Q: The target is an HD domain-containing protein from Clupeocephala, possibly one domain of it: MKRLQVEHAPHCSHEAKLVKLADKLYNLRDLNRCTPVGWTAERVQDYFIWASEVVKGLRGTNPALEEKLDQLFQQRNVHI

The starting antibody Fv is: VH: EVQLQQSGAELVKPGASVKLSCTASGFTFTNHIMHWVKQRPEQGLEWIGRIFPDIGLTKYDPKFQGKATITADTSSNTAYLQLSSLTSEDTAVYYCARGAFLSYWGQGTTLTVSS VL: DIVLTQSQKFMSTSVGDRVSVTCKASQNVRTTLAWYQQKPGQSPKALIYSASTRHSGVPDRFTGSGSGTDFTLTISNVQSEDLAEYFCQQGYSTPFTFGGGTKLEIK

This is the structural model for those sequences.
């Protein structure tokens, strides 16, 4: 559930935060590679904006993963 | 068909509060951001804030912090704008809009704050 | 806050003409700029998103261009029903902001 991911992100263990960062990176790369059937460009953008909010709660966990995520956000014109 | 149906016009006194509604149909309510926008003739369009309806996460223009509260009820597919401590400056038309690109707009709700 | 300036508050045109409405952002908004049409007593109608992508159902005589800070909405072959106010809007950085509007009139 998207809300639980945003709310939970800052309160979980460092190892859980690493897993959450990696999950977002893979999910966003998948969206860039292939738009899900029935999704509009606007829904993809809504998802990227949501993902950027989850990642804000995970800042400070892994600079390399965060940098890769930031590149994806910038490619989608999501202000980080 | 995507539709955003807003509540009817309101006439309220200064100092009161009001809660405006925006009911969505024709799409999955939880898949899109919902926005509120204020319009006055001489001040134009002002973005108030947004909500992710499924998680209740909000963001506001700082000018509206403390004035506006945006909520959503996913069981009724309805977004709300509550305005508190009303003054004449709150007299405006209020729109809800859907999505990252603000692609779909409600018909607007006229709020009049008068003694 | 990113200020959007529409320097032309009023523009006059005739049916069949070509008109350009400009919008300048105080900061780089990449391509995250939209255009809206509003007729009296109506809600805004989305015309363009992402600077140049036309919304479904919008006539191809409406075109958007620009990136960064300088943006243009061009209306070719103006029709009588195009008489409206036109607003730009940036969705790059919160708070999202709108231009002051440009009213298109017939001479």

A: All structures and binding outcomes here are computational predictions, and none has been measured.

Q: What does VL Tyr49Glu + VL Tyr92Trp do, numbering sequentially along each chain?

A: Predicted affinity falls sharply. Framework VL Tyr49 grazes the target's Ala41, whereas glutamate makes no steady contact. In CDR-L3, tryptophan keeps the target's Asn77 and His79 and adds Val78, but VH loses packing on Val6, Ala41 and Asp46. Neither mutation's share is isolated.

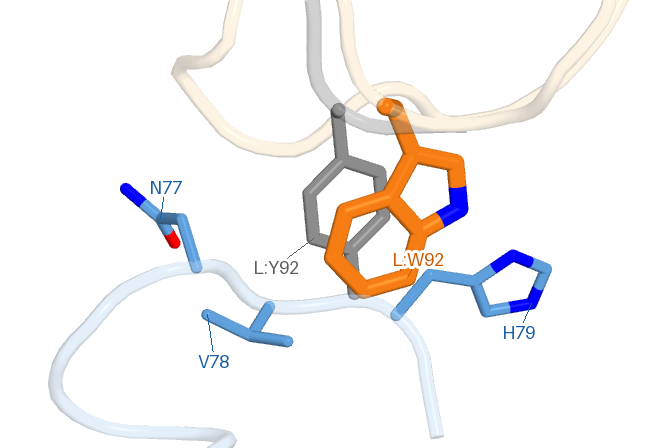
VL Tyr92Trp near Asn77, Val78 and His79, with the old side chain gray, the new one orange and target residues blue. Here and below, any dashes link polar atoms that lie close in one sampled model; only those that persist from model to model count as bonds in the text.

Q: And VH Gly56Ser, in CDR-H2?

A: It ranks level with the parent, which stays. Both residues only brush the target's Arg3, and the loss of VH Ile55's packing on Val6 has no evident cost.

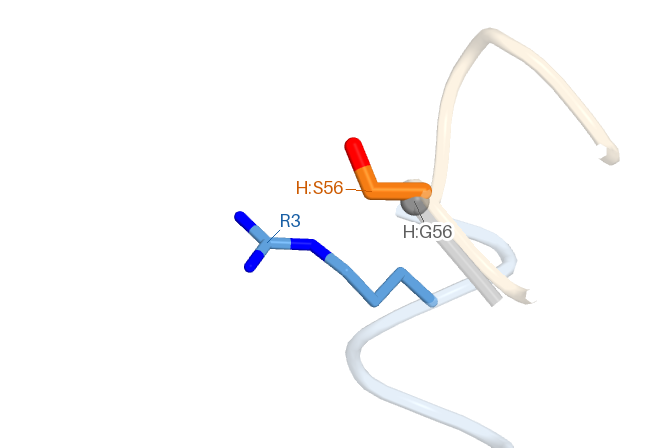
VH Gly56Ser beside the target's Arg3.

Q: How does VH Leu57Ala + VH Ala100Gly fare?

A: It ranks much lower. Shortening CDR-H2 position 57 removes most of its contact with the target's Glu53. Glycine in CDR-H3 loses packing on Gln45 and Asp46 and a backbone hydrogen bond to Glu42. Salt bridges to Lys2 and Glu53 also go, and new contacts elsewhere apparently cannot compensate.

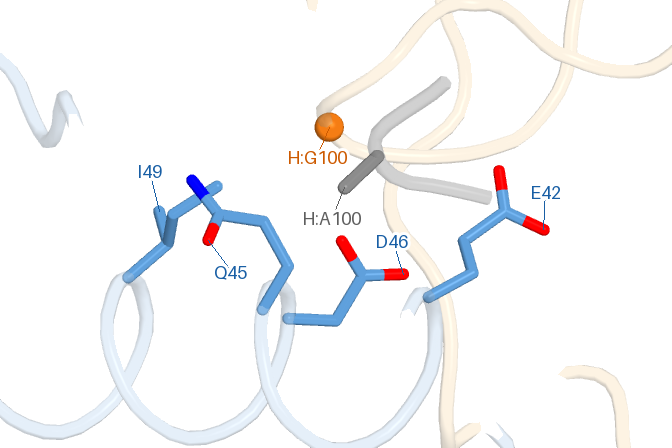
VH Ala100Gly with the target's Glu42, Gln45, Asp46 and Ile49.

Q: What about VH Phe52Tyr + VL Ser93Gly?

A: The calculation strongly disfavors it. VH Phe52 lies against the target's Ile49 and Trp50. Tyrosine keeps Trp50 and hydrogen-bonds to the Asp46 backbone, but loses Ile49, while its CDR-H2 neighbors release Lys2 and Val6. The hydroxyl may displace the loop, though VL position 93, marginal to His79 either way, could also contribute.

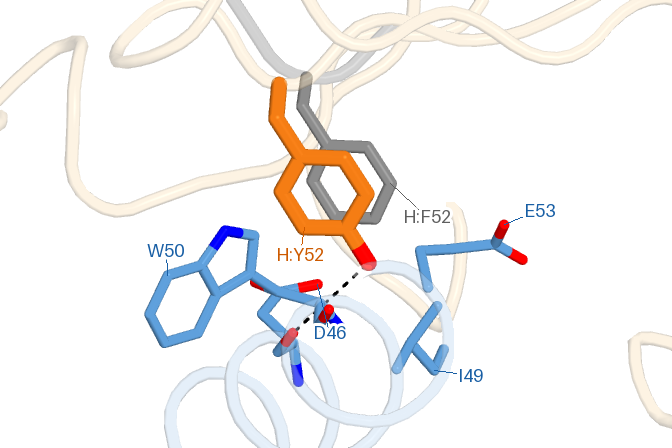
VH Phe52Tyr among the target's Asp46, Ile49, Trp50 and Glu53.

Q: VL Arg30Lys, in CDR-L1?

A: Predicted affinity holds steady, and the parent is kept. Lysine retains the charge and the packing on the target's Asn77, but not arginine's hydrogen bond to the Gln74 backbone, so that bond seems dispensable.

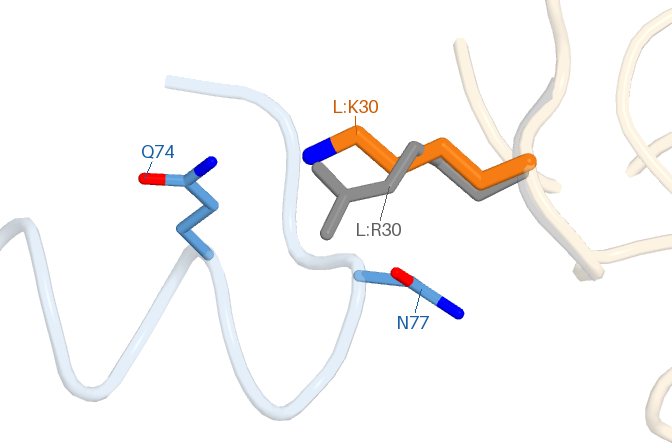
VL Arg30Lys beside the target's Gln74 and Asn77.

Q: What happens with VH Gly99Leu?

A: It is predicted to impair binding severely. This CDR-H3 glycine sits just within reach of the target's Glu42 and Asp46. With leucine, no reliable complex emerges, so the cause is uncertain. The loop may need glycine's small size or backbone freedom.

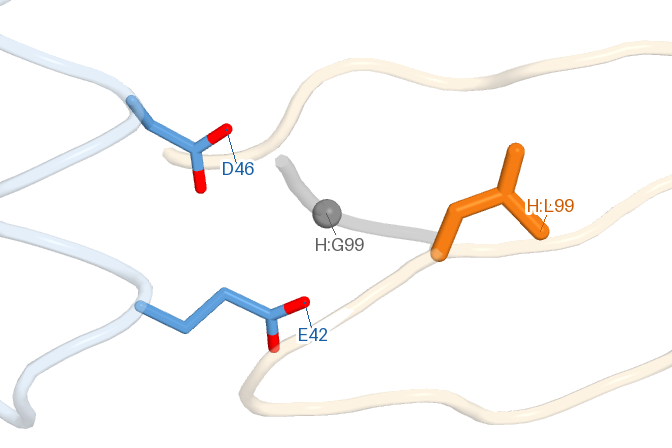
VH Gly99Leu, overlaid on the parent's pose, near the target's Glu42 and Asp46.

Q: And VH Phe101Leu, in the same loop?

A: Predicted affinity decreases steeply. The phenylalanine covers the target's Ala41, Glu42 and Gln45, and its backbone hydrogen-bonds to Glu42. The leucine variant cannot be placed with confidence, suggesting that this helical surface needs a broad ring rather than just a hydrophobic group.

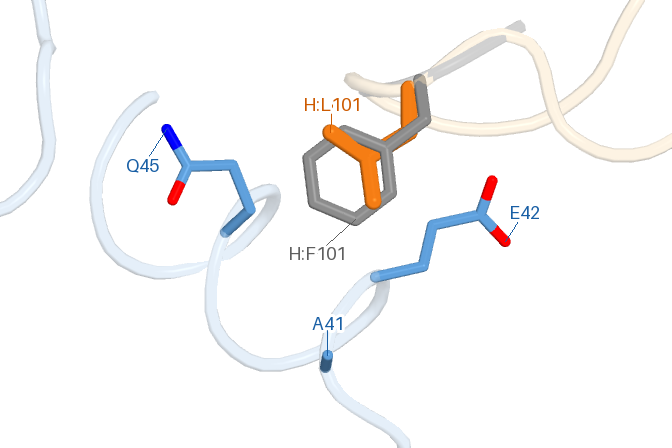
VH Phe101Leu with the target's Ala41, Glu42 and Gln45.

Q: What does VH Asp54Ser do?

A: The ranking barely moves, so the parent stays. The CDR-H2 aspartate forms a salt bridge with the target's Lys2, while serine has no lasting contact. That ion pair may gain little over leaving both charges in water.

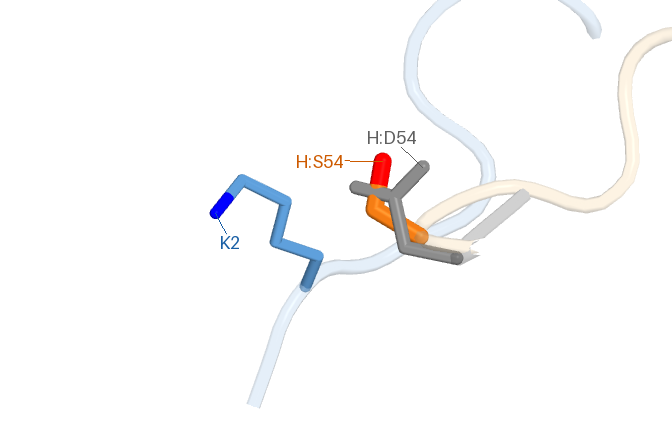
VH Asp54Ser near the target's Lys2.

Q: VH Gly99Pro + VH Phe101Asn?

A: This candidate ranks far lower. Its binding geometry is too uncertain to assign contacts. Proline restricts the backbone and asparagine removes the ring from the target's Ala41, Glu42 and Gln45, so either could be responsible.

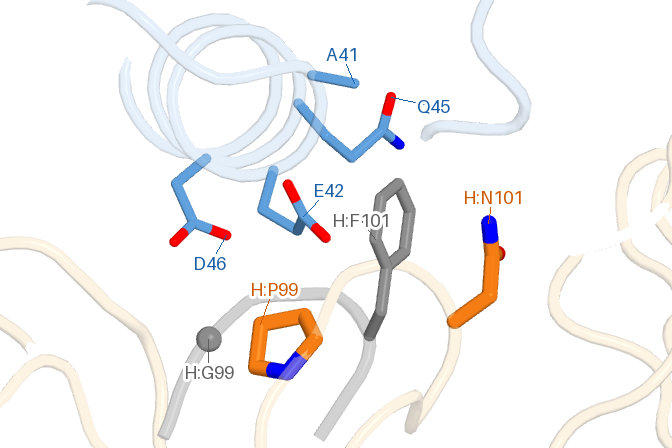
VH Gly99Pro + VH Phe101Asn near the target's Ala41, Glu42, Gln45 and Asp46.

Q: How about VH Ile55Thr + VL Ser93Ile?

A: The pair is predicted to improve binding and becomes the parent. The smaller, more polar threonine keeps the target's Lys2 and Arg3 but leaves Val6. Isoleucine rests against His79, which serine only skims. That added packing is a plausible cause, but the two mutations are not separated.

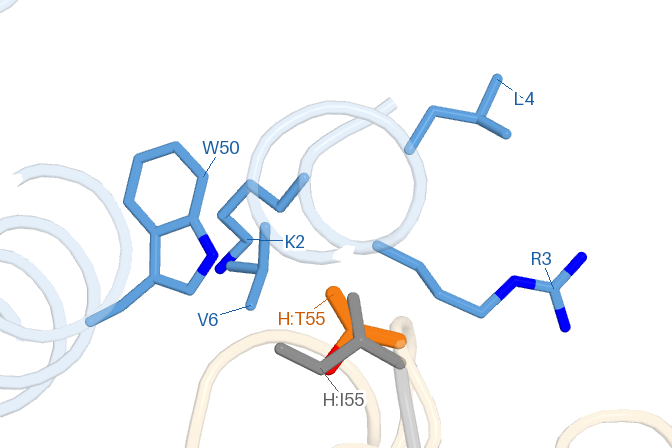
VH Ile55Thr with the target's Lys2, Arg3, Leu4, Val6 and Trp50.

Q: And VH Ile33Phe, in CDR-H1?

A: Predicted affinity rises, and the mutation is carried forward. Phenylalanine preserves the backbone hydrogen bond to the target's Asp46 and the packing on Asp46 and Ile49, and also reaches Trp50. Although VH Phe52 gives up Ile49, the larger ring probably fills this hydrophobic patch better.

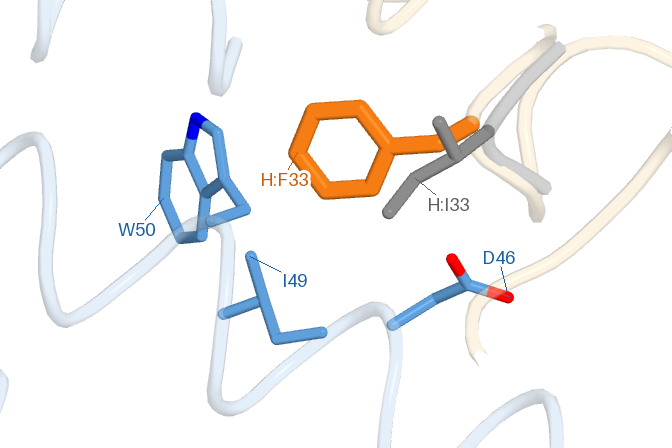
VH Ile33Phe against the target's Asp46, Ile49 and Trp50.

Q: What follows from VH Phe33Leu + VL Tyr92Ser?

A: A large fall in predicted affinity. Leucine keeps the backbone bond to the target's Asp46 but packs only on Ile49, and serine hardly reaches Asn77 and His79. Both sites lose an aromatic surface, and either loss may matter.

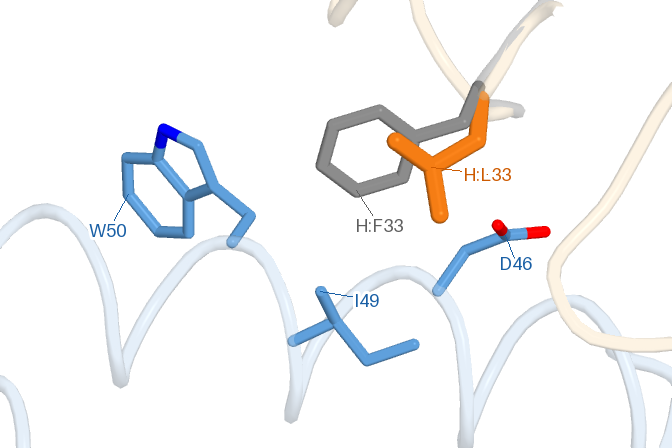
VH Phe33Leu with the target's Asp46, Ile49 and Trp50.

Q: What about VH Ala100Gly alone?

A: It ranks far below the parent. The backbone bond to the target's Asp46 survives, but packing on Gln45 and Asp46 disappears, as does VH Phe101's hydrogen bond to Glu42. The methyl group likely both fills space and steadies the loop, and its loss could explain the earlier result with VH Leu57Ala.

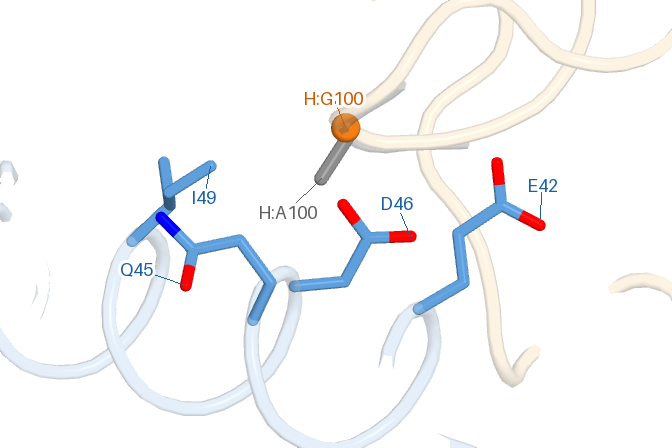
VH Ala100Gly beside the target's Glu42, Gln45, Asp46 and Ile49.

Q: VL Tyr92Asn + VL Ile93Ser?

A: The pair is heavily disfavored by the calculation. Asparagine retains little of tyrosine's contact with the target's Asn77 and His79, and VL Arg30 loses its bond to Gln74. Serine still meets His79, which points tentatively to the missing ring.

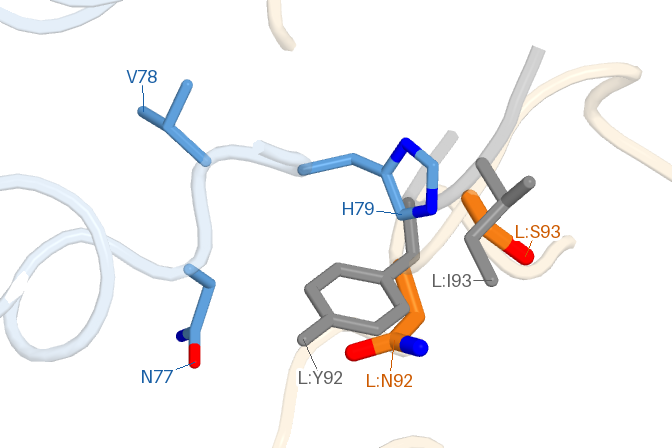
VL Tyr92Asn + VL Ile93Ser near the target's Asn77, Val78 and His79.

Q: How does VH Asn31Trp + VL Phe96Trp compare?

A: Predicted affinity increases, making this the new parent. In CDR-H1, asparagine contacts only the target's Arg43. Tryptophan packs there too, hydrogen-bonds to it through the backbone, and extends over the loop residues Gly38 and Trp39. VL Trp96 just reaches Ile49, where phenylalanine has no steady contact. The wider VH footprint is the likelier cause, though it is not isolated.

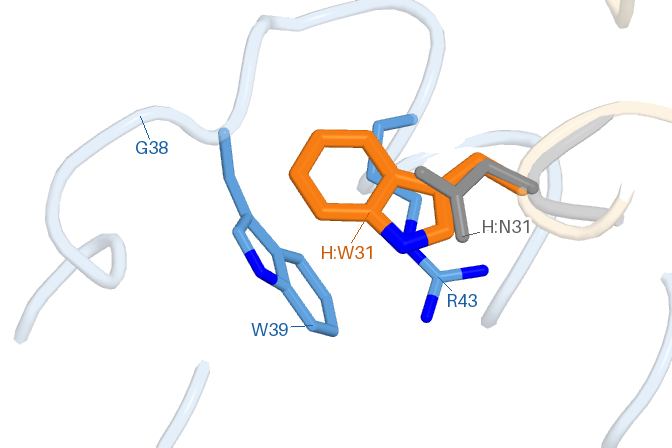
VH Asn31Trp with the target's Gly38, Trp39 and Arg43.

Q: And VH Gly99Asn + VL Tyr49Gly?

A: These are predicted to impair binding greatly. Asparagine presses on the target's Glu42, but VH Trp31 loses Gly38, Trp39 and its bond to Arg43. A side chain at VH position 99 may shift the neighboring loops. VL also loses its light touch on Ala41, which may contribute.

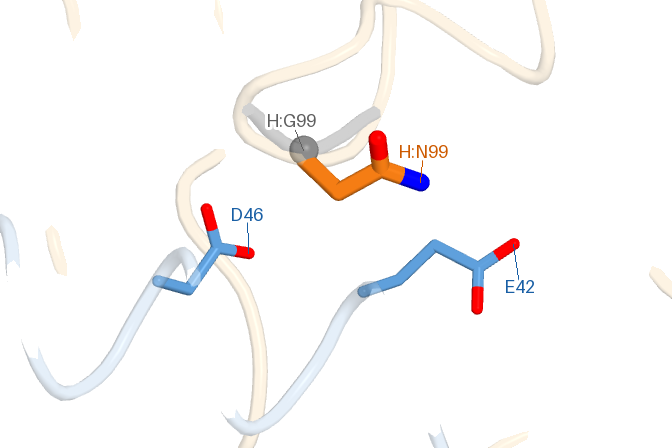
VH Gly99Asn near the target's Glu42 and Asp46, with the parent overlaid on the candidate's pose.

Q: What does VH Phe52Leu + VH Arg98Tyr do?

A: It ranks much lower. Leucine still meets the target's Trp50, but tyrosine cannot replace the CDR-H3 arginine's salt bridge to Glu42. VH Trp31 and VH Phe33 also shed contacts. The lost charge is a plausible cause, alongside the smaller side chain at VH position 52.

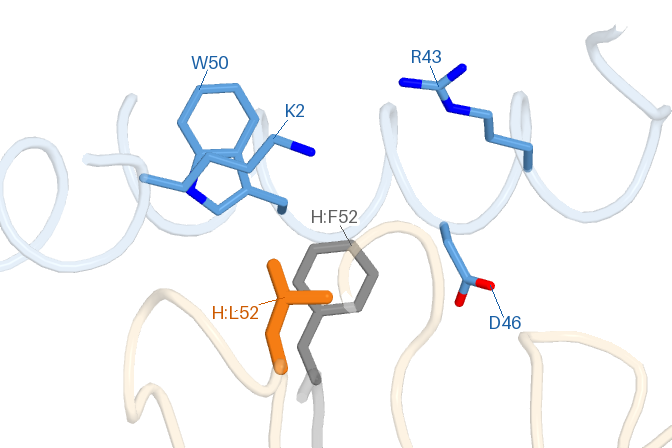
VH Phe52Leu with the target's Lys2, Arg43, Asp46 and Trp50.

Q: VH His32Asp + VH Lys59Arg?

A: Predicted affinity falls steeply, with no dependable pose. In the parent, the CDR-H1 histidine packs on the target's Glu42 and Arg43 and hydrogen-bonds to Asp46, so aspartate may be repelled by the two acids. Arginine keeps the charge that pairs with Glu53, but cannot be cleared of a role.

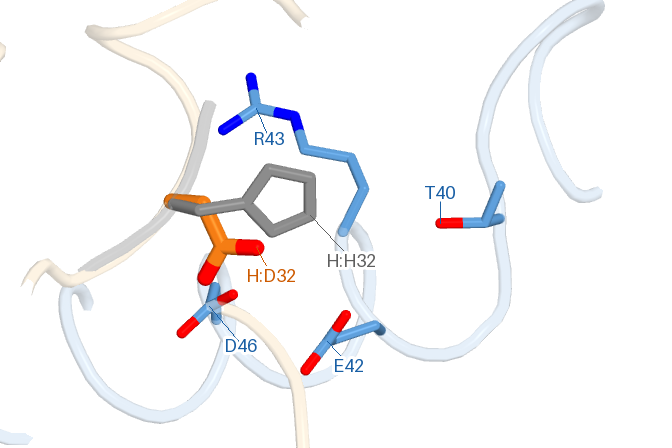
VH His32Asp, overlaid on the parent's pose, near the target's Thr40, Glu42, Arg43 and Asp46.

Q: Which design is best overall?

A: The one carrying VH Asn31Trp + VH Ile33Phe + VH Ile55Thr + VL Ser93Ile + VL Phe96Trp. It ranks far above the start, with a confidently predicted interface: VH: EVQLQQSGAELVKPGASVKLSCTASGFTFTWHFMHWVKQRPEQGLEWIGRIFPDTGLTKYDPKFQGKATITADTSSNTAYLQLSSLTSEDTAVYYCARGAFLSYWGQGTTLTVSS VL: DIVLTQSQKFMSTSVGDRVSVTCKASQNVRTTLAWYQQKPGQSPKALIYSASTRHSGVPDRFTGSGSGTDFTLTISNVQSEDLAEYFCQQGYITPWTFGGGTKLEIK

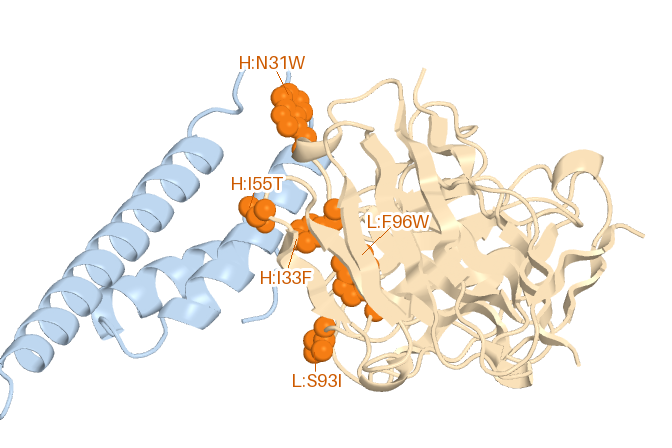
The final complex, with the target pale blue, the binder pale orange and side chains that differ from the start as orange spheres.

Q: What does this target want from a binder?

A: The predictions favor aromatic cover along the target's helix from Ala41 to Glu53. VH Phe101 lies over Ala41, Glu42 and Gln45, VH Phe33 over Ile49 and Trp50, and VH Phe52 against Trp50. CDR-H3 does best with glycine at 99 and alanine at 100. The helix's acids are met by VH Arg98 at Glu42, VH His32 at Asp46, and VH Arg50 and VH Lys59 at Glu53.

On the flanking loops, the favored design places VH Trp31 over Gly38 and Trp39, VL Tyr92 on Asn77 and His79, and VL Ile93 on His79, though this evidence comes from paired mutations. VH positions 54 and 56 tolerate serine, and VL position 30 tolerates lysine.

The calculation argues against adding a side chain at VH position 99, removing the methyl at 100 or losing the ring at 101. Less certainly, it disfavors shrinking the other contacting aromatics, replacing VL Tyr49, and removing positive or adding negative charge near the target's Glu42 and Asp46.